User: The target is 3-oxoacyl-[acyl-carrier protein] reductase from leotiomyceta.

Target sequence: MASLEGKVIAVTGAASGIGRAVARECASRNARLALADVQRKQLEEFAKELESEGTEVTATVVDVSDSDSVDRWIGATIDHYGRLDGAANIAGIEGDEKVFLITTRSL

Starting minibinder: GKKFPSGRVLDFAFPENSSPEELRETFREFLEQNKEFLDEEEAEKLLEEVFSKNLSLDELIAEFIIILLLTAFPKGKSPVIFYIRSKQ

Computed backbone of the complex, before any changes:
Amino acid sequence: MASLEGKVIAVTGAASGIGRAVARECASRNARLALADVQRKQLEEFAKELESEGTEVTATVVDVSDSDSVDRWIGATIDHYGRLDGAANIAGIEGDEKVFLITTRSL
Amino acid sequence: GKKFPSGRVLDFAFPENSSPEELRETFREFLEQNKEFLDEEEAEKLLEEVFSKNLSLDELIAEFIIILLLTAFPKGKSPVIFYIRSKQ
Repeated sequence: MASLEGKVIAVTGAASGIGRAVARECASRNARLALADVQRKQLEEFAKELESEGTEVTATVVDVSDSDSVDRWIGATIDHYGRLDGAANIAGIEGDEKVFLITTRSL
Repeated sequence: GKKFPSGRVLDFAFPENSSPEELRETFREFLEQNKEFLDEEEAEKLLEEVFSKNLSLDELIAEFIIILLLTAFPKGKSPVIFYIRSKQ
């Protein structure tokens, strides 16, 4: 019932597990999505599934331990949608917690 | 150098191998600790609806994140950034 329409949500770890479930639920509430994962095939298949159901979605292969790759992904997301409203950082890097600082002001 | 803005950062961490009941308690504590950034009354209402469902652990955590998204956006202008971590 409650809607995320008009929101752009970035999700890491989006090809499986918790990240996939978060992305699917955001889509069902009409969010626009930027999905990232290292698993190219699974990520692309999931994105096509969501697109077929009417969701605006991008899919990018990103290793979240590579901060330059993350920065490029976030920049491209903002370039594509014109905004970024939220980010769910779910990609597992056990033992080394990575902190994304996502900013709309830097752009 | 790159600037790092102040966003609303919500760091939901839960014990590895938590049961659904333990996750519920952890999430309720998280809501209480962050109530100034959330519509807590609406979050509790949505949380009760989630527990009326028979959800897998991953689905339950995803519903918690959605509750945070839905109840945090009305409370501020900054992007909402979540870190979702299991702890060993």

Model: The structures, and each change's effect on binding, are computed rather than measured.

User: What does Ile66Tyr + Val80His + Tyr83Trp do to the binder?

Model: It is predicted to impair binding, so the starting design stays. Val80, in the binder's second strand, makes backbone hydrogen bonds with target Asp85 and Ala87, whereas His80 has no lasting contact in the shifted pose. Trp83 keeps target Val99 but loses Asn89. On the binder's third helix, Tyr66 trades target Cys26 for Leu4 and hydrogen-bonds to Arg29, apparently too little compensation.

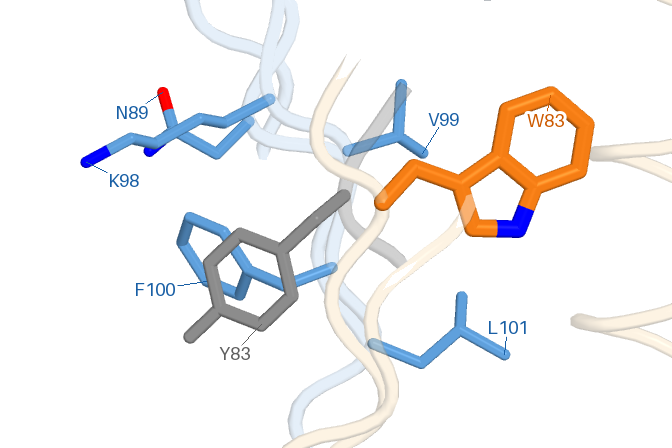
Tyr83Trp is shown with the old side chain in gray, the new one in orange and target residues, including Asn89 and Val99, in blue. Here and below, any dashes link polar atoms that lie close in one sampled model; a bond that most other predictions lack is treated as absent in the text.

User: How about Leu69Val + Leu70Lys?

Model: Predicted affinity decreases sharply, and the variant is dropped. In the third helix, Leu70 rests against target Ala2 and Leu4, while Leu69 grazes target Leu4, Ile9 and Cys26. A charged lysine may suit that nonpolar patch poorly, but the variant cannot be placed reliably on the target, so its contacts are unknown.

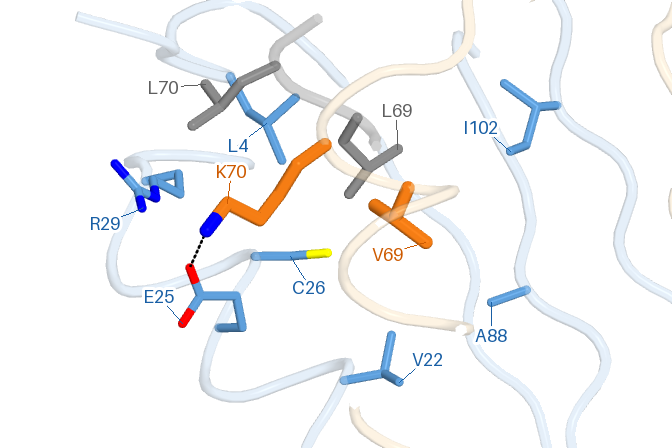
Leu69Val + Leu70Lys is shown with target Leu4, Val22, Cys26 and Arg29.

User: And Leu70His + Phe73Gln + Arg85Trp?

Model: This is predicted to diminish binding greatly and is set aside. His70 gains a backbone hydrogen bond to target Lys7 but loses Leu4. Further along the helix, Gln73 gives up the phenylalanine's packing against target Leu4, Lys7, Ile9 and Asp85. In the strand, Trp85 forfeits a salt bridge to target Glu97. The pose shifts and binder Val80 loses its backbone bonds, so several losses could share the blame.

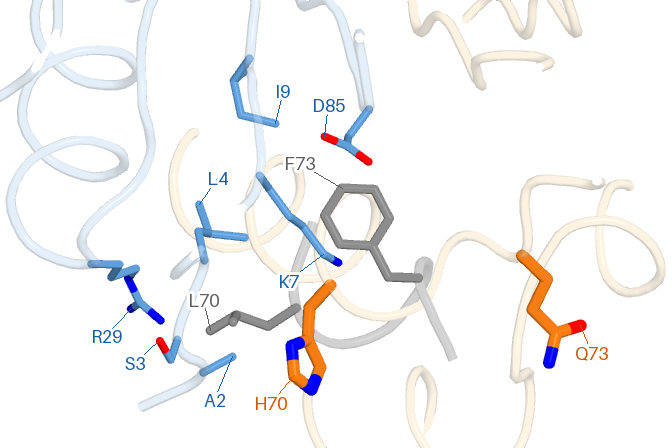
Leu70His + Phe73Gln appears with target Ala2, Leu4, Lys7, Ile9 and Asp85.

User: What happens with Glu63Gln + Phe73Arg?

Model: The pair is predicted to be harmless, though it is not adopted. Gln63 removes a negative charge on the helix near target Glu25, while Arg73 holds none of the phenylalanine's contacts. The binder shifts, losing backbone bonds to target Asp85 and Ala87 but gaining packing against target Arg29, Ile102 and Thr104. These effects may cancel.

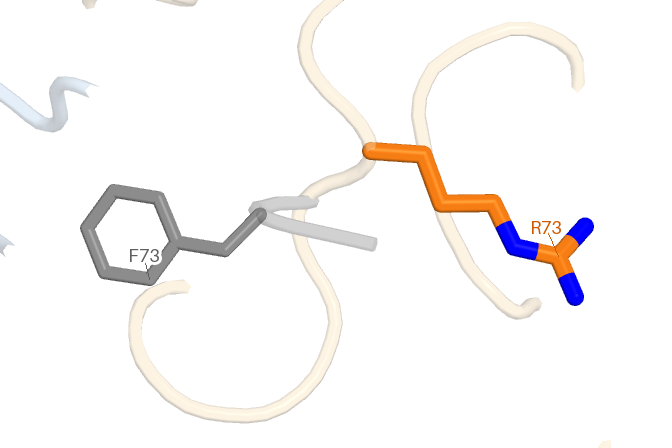
Phe73Arg is shown with the old binder laid onto the new pose and no target residue near enough to draw.

User: What about Ile65Leu + Val80Pro + Ile84Val?

Model: It is predicted to be very harmful, so the starting design remains. Proline has no amide hydrogen to donate, which plausibly disrupts strand pairing: binder positions 80, 82 and 84 lose their backbone bonds to target Asp85, Ala87 and Asn89. In the shifted pose, Val84 meets target Phe100 instead of Ile90, and the helix's Leu65 touches target Phe100 as well as Val22.

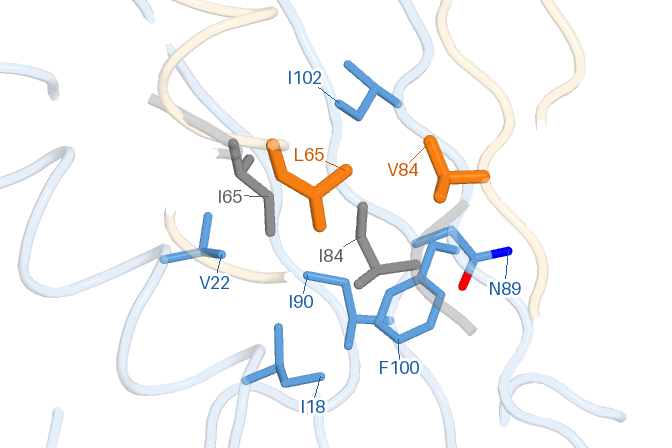
Ile65Leu + Ile84Val is drawn with target Val22, Asn89, Ile90 and Phe100.

User: How does Phe4Leu + Phe73Ile fare?

Model: It is predicted to improve binding and becomes the best design so far. Ile73 keeps target Lys7 and Asp85 but releases Leu4 and Ile9. The binder's own Leu4, in a loop, brushes target Thr104 where phenylalanine had no stable partner, and binder Tyr83 gains target Leu101. These contacts do not clearly explain the gain.

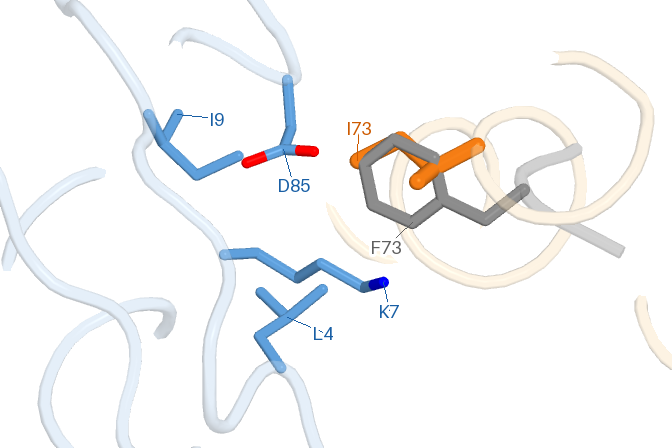
Phe73Ile is shown with target Leu4, Lys7, Ile9 and Asp85.

User: From there, what does Lys3Glu + Leu70Pro do?

Model: Predicted affinity decreases steeply, and neither change is kept. Pro70 still meets target Ala2 and Leu4 but loses the contact leucine now has with Arg29. Proline may distort the helix, which would fit binder Ile65 and Leu69 losing target Val22 and Ile9, respectively. Loop position 3 only skims the target with either side chain.

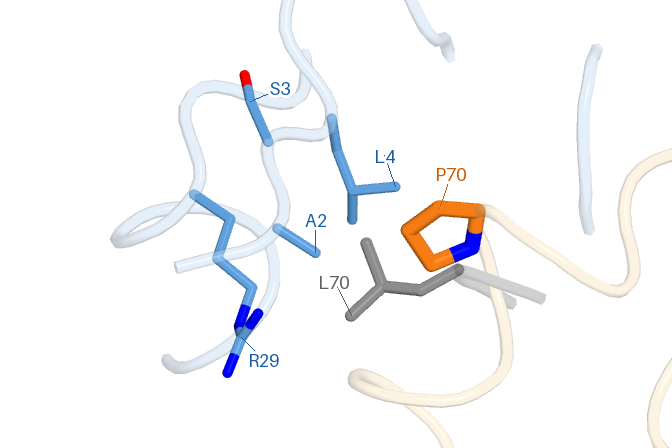
Leu70Pro appears with target Ala2, Ser3, Leu4 and Arg29.

User: And Leu46Phe + Leu69His?

Model: This variant is predicted to impair binding severely and is discarded. The binder takes a different pose, with His69 touching target Ile102 and Thr104 in addition to Ile9. Position 46, in the second helix, goes from no regular contact to packing against target Ala2. A polar histidine may be a poor match beside target Ile9, though either change could be responsible.

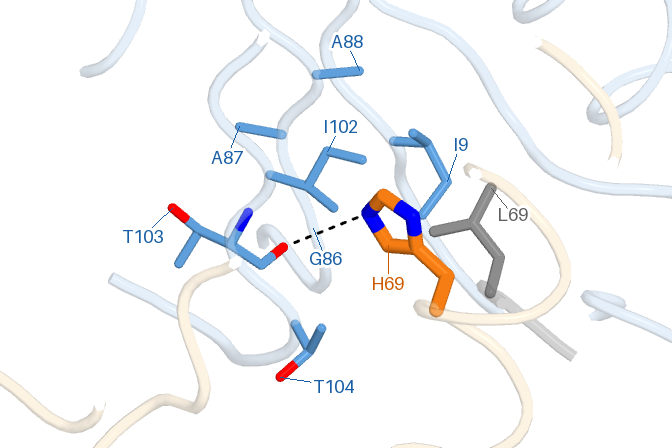
Leu69His is drawn with target Ile9, Ile102 and Thr104.

User: What comes of Ile66Leu + Leu69Phe?

Model: The pair is predicted to boost binding, making this the best design so far. Leu66 keeps isoleucine's partners, target Glu25, Cys26 and Arg29. Phe69 reaches beyond target Ile9 to Cys26, Gly86, Ala87 and Ala88. Fuller coverage of this largely nonpolar surface may help, although the two changes are not tested separately.

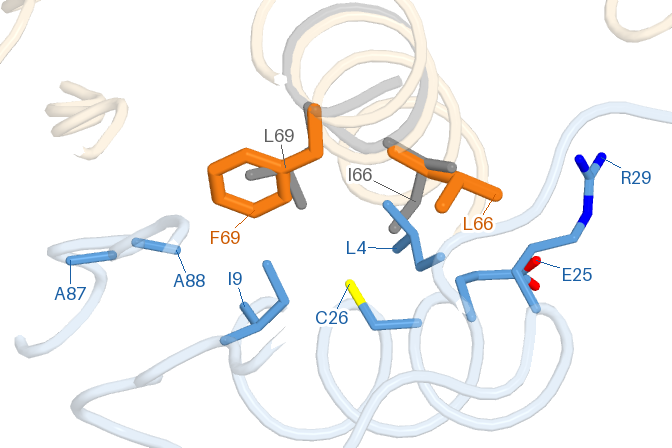
Ile66Leu + Leu69Phe is shown with target Ile9, Glu25, Cys26, Arg29, Ala87 and Ala88.

User: How about Lys3Tyr + Arg85Ser?

Model: Predicted affinity is about the same, so the best design so far stands. Tyr3 leans on target Arg105, where lysine had no persistent contact, but the pose shifts and binder Ile81 loses target Thr103. Binder Arg85 by now only grazes target Lys98, and serine only grazes target Ala91, so little seems at stake there.

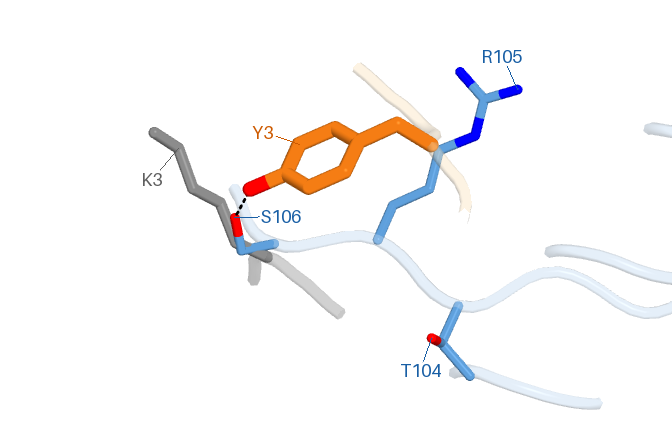
Lys3Tyr is shown near target Thr104, Arg105 and Ser106, with the old binder laid onto the new pose.

User: What about Lys2Ser + Ile81Leu + Ser86Trp?

Model: It is predicted to diminish binding substantially and is not carried forward. In the strand, position 81 switches from target Thr103 to Ala87, and Trp86 adds packing against target Lys98 and Val99. Ser2, in a loop, picks up a faint contact with target Asp71. The pose shifts, and binder Phe82 loses a hydrogen bond to target Asn89. The strand may sit less well, but the contacts leave the size of the drop unexplained.

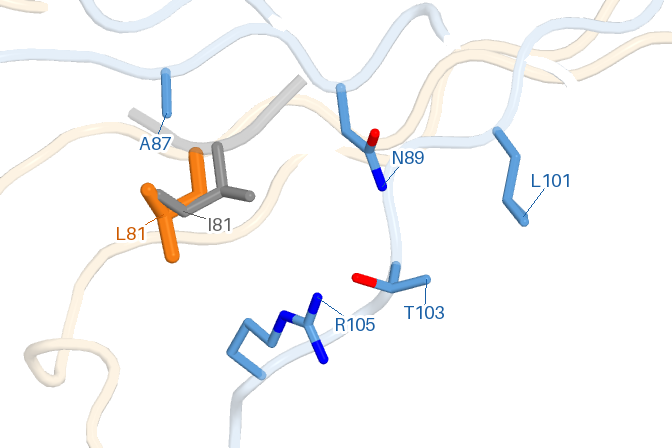
Ile81Leu appears with target Ala87, Asn89 and Thr103.

User: And Lys3Asn + Phe69Met + Tyr83Asn?

Model: Predicted affinity increases, and this becomes the best design so far. Tyr83 lay against target Asn89 and Lys98, whereas Asn83 hydrogen-bonds to that asparagine. Met69 keeps target Ile9 and Cys26 while giving up Gly86, Ala87 and Ala88, and binder position 3 stays off the interface. Pairing two polar amides is a plausible benefit, but no change can be credited alone.

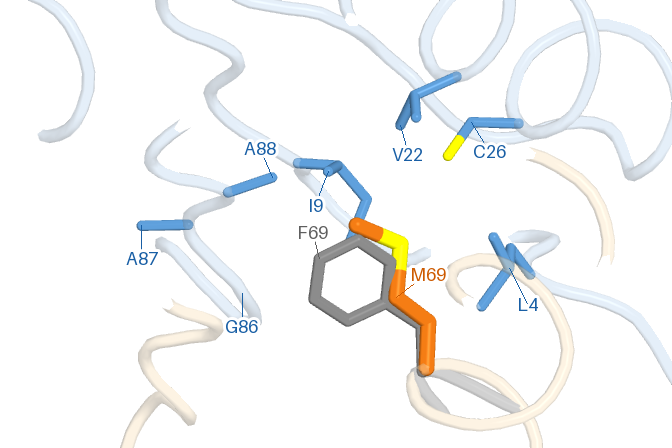
Phe69Met is drawn with target Ile9, Cys26, Gly86, Ala87 and Ala88.

User: What does Glu63Gln + Phe82Ala do?

Model: It is predicted to be harmless, but does not displace the best design so far. Gln63 replaces a like-charge encounter with target Glu25 by a hydrogen bond. Ala82 retains the backbone bonds to target Ala87 and Asn89, suggesting that this position engages the target mainly through its backbone.

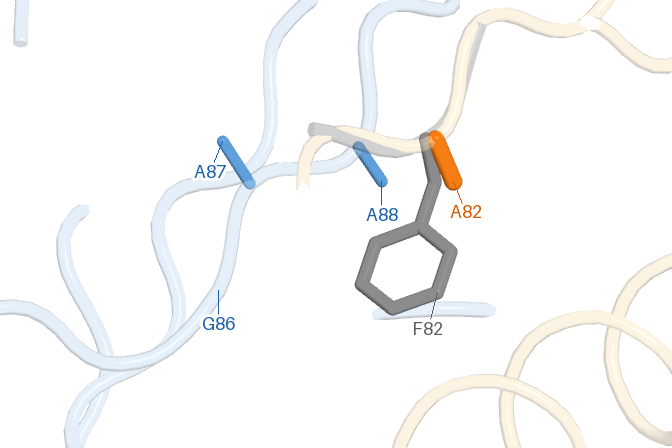
Phe82Ala is shown with target Gly86, Ala87 and Ala88.

User: How does Gln33Lys + Met69Leu compare?

Model: Predicted binding is essentially unchanged, so neither change is adopted. Leu69 keeps target Ile9 and exchanges Cys26 for Gly86, consistent with a site that accepts several sizeable nonpolar side chains. Position 33, in the binder's first helix, has no lasting contact either way.

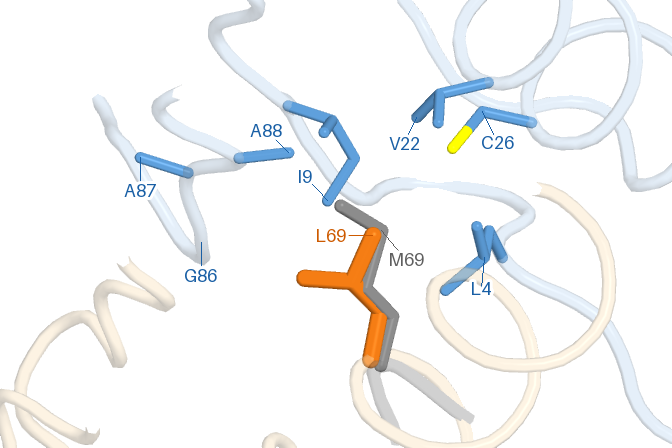
Met69Leu appears with target Ile9, Cys26 and Gly86.

User: What happens with Leu46Asp + Leu66Trp?

Model: The pair is predicted to be highly harmful and is dropped. Trp66 adds target Leu4 and Cys26 to Glu25 and Arg29, yet binder Ala62 loses target Ala21 and Val22, and binder Glu63 stops packing against target Glu25. The bulky ring may lever that part of the helix away. Asp46 also loses a light touch on target Ala2 and could unsettle the binder's fold.

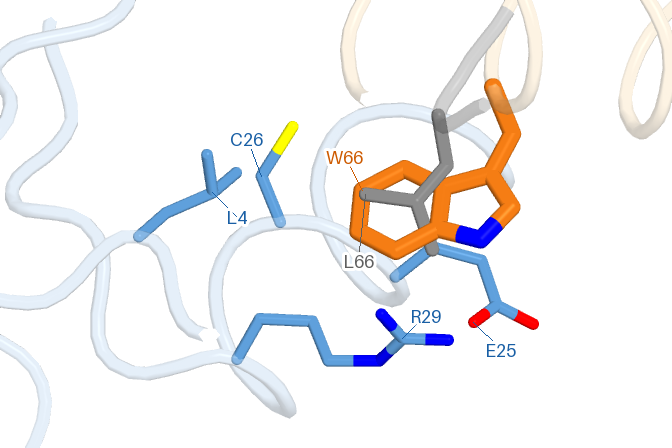
Leu66Trp is drawn with target Leu4, Glu25, Cys26 and Arg29.

User: And Leu66Gln + Arg85Ser?

Model: This is predicted to impair binding, leaving the best design so far in place. Gln66 keeps target Glu25 but loses Arg29, while binder position 85 just brushes target Ile93 before and after. Since Arg85Ser was part of a neutral variant earlier, losing leucine's nonpolar packing is the likelier cause.

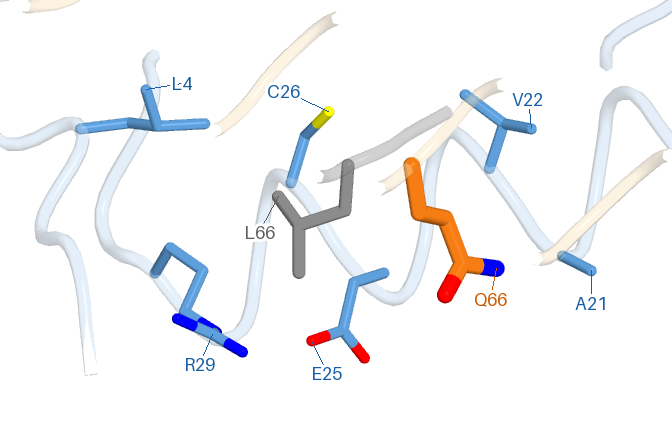
Leu66Gln is shown with target Glu25, Cys26 and Arg29.

User: What about Lys2Asp + Glu42Leu + Ile84Met?

Model: Predicted affinity holds roughly level, and the variant is not kept. Met84 preserves the backbone bond to target Asn89 and the packing against Ile90 and Ile93, and also reaches target Ile18, so this nonpolar patch seems to accept a longer side chain. Binder position 2 remains unengaged, and Leu42, in the second helix, loses a marginal contact with target Ala2.

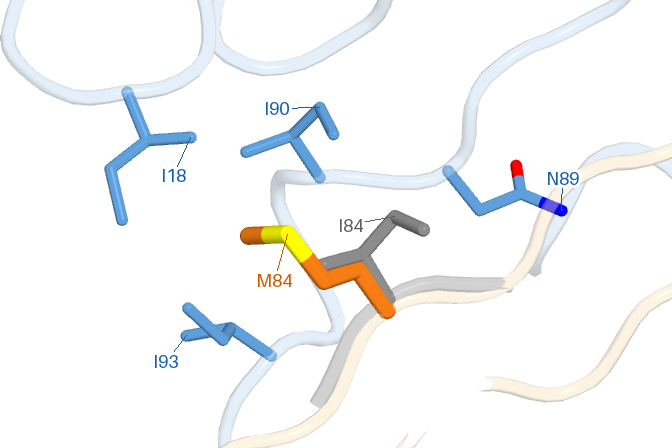
Ile84Met appears with target Ile18, Asn89, Ile90 and Ile93.

User: How does Ile73Asp + Pro79Tyr fare?

Model: It is predicted to diminish binding greatly and is set aside. Asp73 loses isoleucine's packing against target Lys7 and Asp85, perhaps because the two aspartates repel. In the loop before the strand, Tyr79 keeps target Asp85 and Leu107 but swaps Leu84 for Thr104. Losing proline's rigidity may also matter.

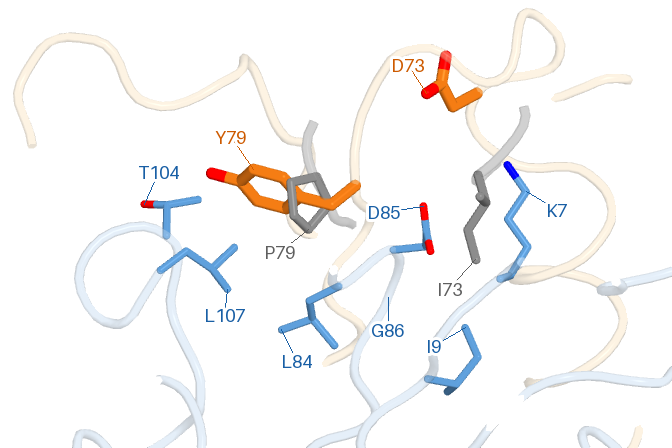
Ile73Asp + Pro79Tyr is drawn with target Lys7, Leu84, Asp85, Thr104 and Leu107.

User: Which design is best overall?

Model: It is the one carrying Lys3Asn + Phe4Leu + Ile66Leu + Leu69Met + Phe73Ile + Tyr83Asn, with a predicted affinity far above that of the start.

Final sequence: GKNLPSGRVLDFAFPENSSPEELRETFREFLEQNKEFLDEEEAEKLLEEVFSKNLSLDELIAEFILILMLTAIPKGKSPVIFNIRSKQ

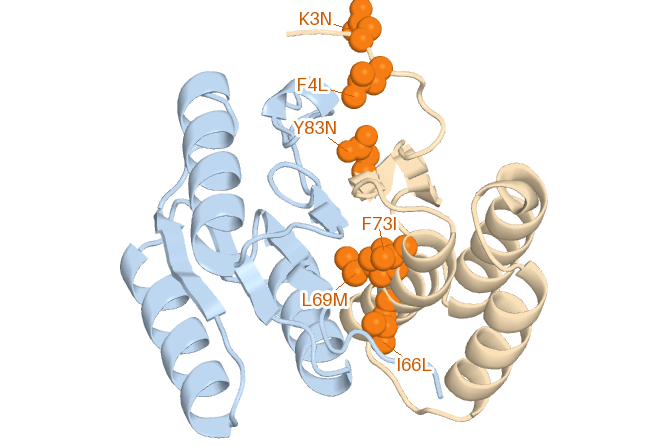
The final complex is shown with the target in pale blue, the binder in pale orange and side chains that differ from the start as orange spheres.

User: What does this target want from a binder?

Model: The predictions favor a helix with a nonpolar face, together with a strand that pairs with the target's backbone. Because every variant combines changes, preferences at single positions are inferences.

On the helix, binder Asp58, Ile61, Ala62 and Ile65 cover target Ile18, Ala21 and Val22. Position 66 favors leucine or isoleucine against target Glu25 and Arg29. Position 69 accepts methionine, leucine or phenylalanine beside target Ile9, and position 70 favors leucine against target Ala2 and Leu4. Isoleucine suits position 73, by target Lys7 and Asp85, although arginine is tolerated in a shifted pose.

In the strand, binder positions 80, 82 and 84 supply backbone hydrogen bonds to target Asp85, Ala87 and Asn89, with no evident need for a ring at 82. The favored side chains are proline just before the strand at 79, valine at 80, isoleucine at 81 against target Thr103, asparagine at 83 facing target Asn89, and isoleucine or methionine at 84 against target Ile90 and Ile93.

The predictions argue against proline or histidine at binder positions 70 and 80, lysine at 70, histidine at 69, large aromatics or glutamine at 66, and aspartate at 73. They tend to favor side chains that keep both helix and strand seated over those that simply reach more of the target.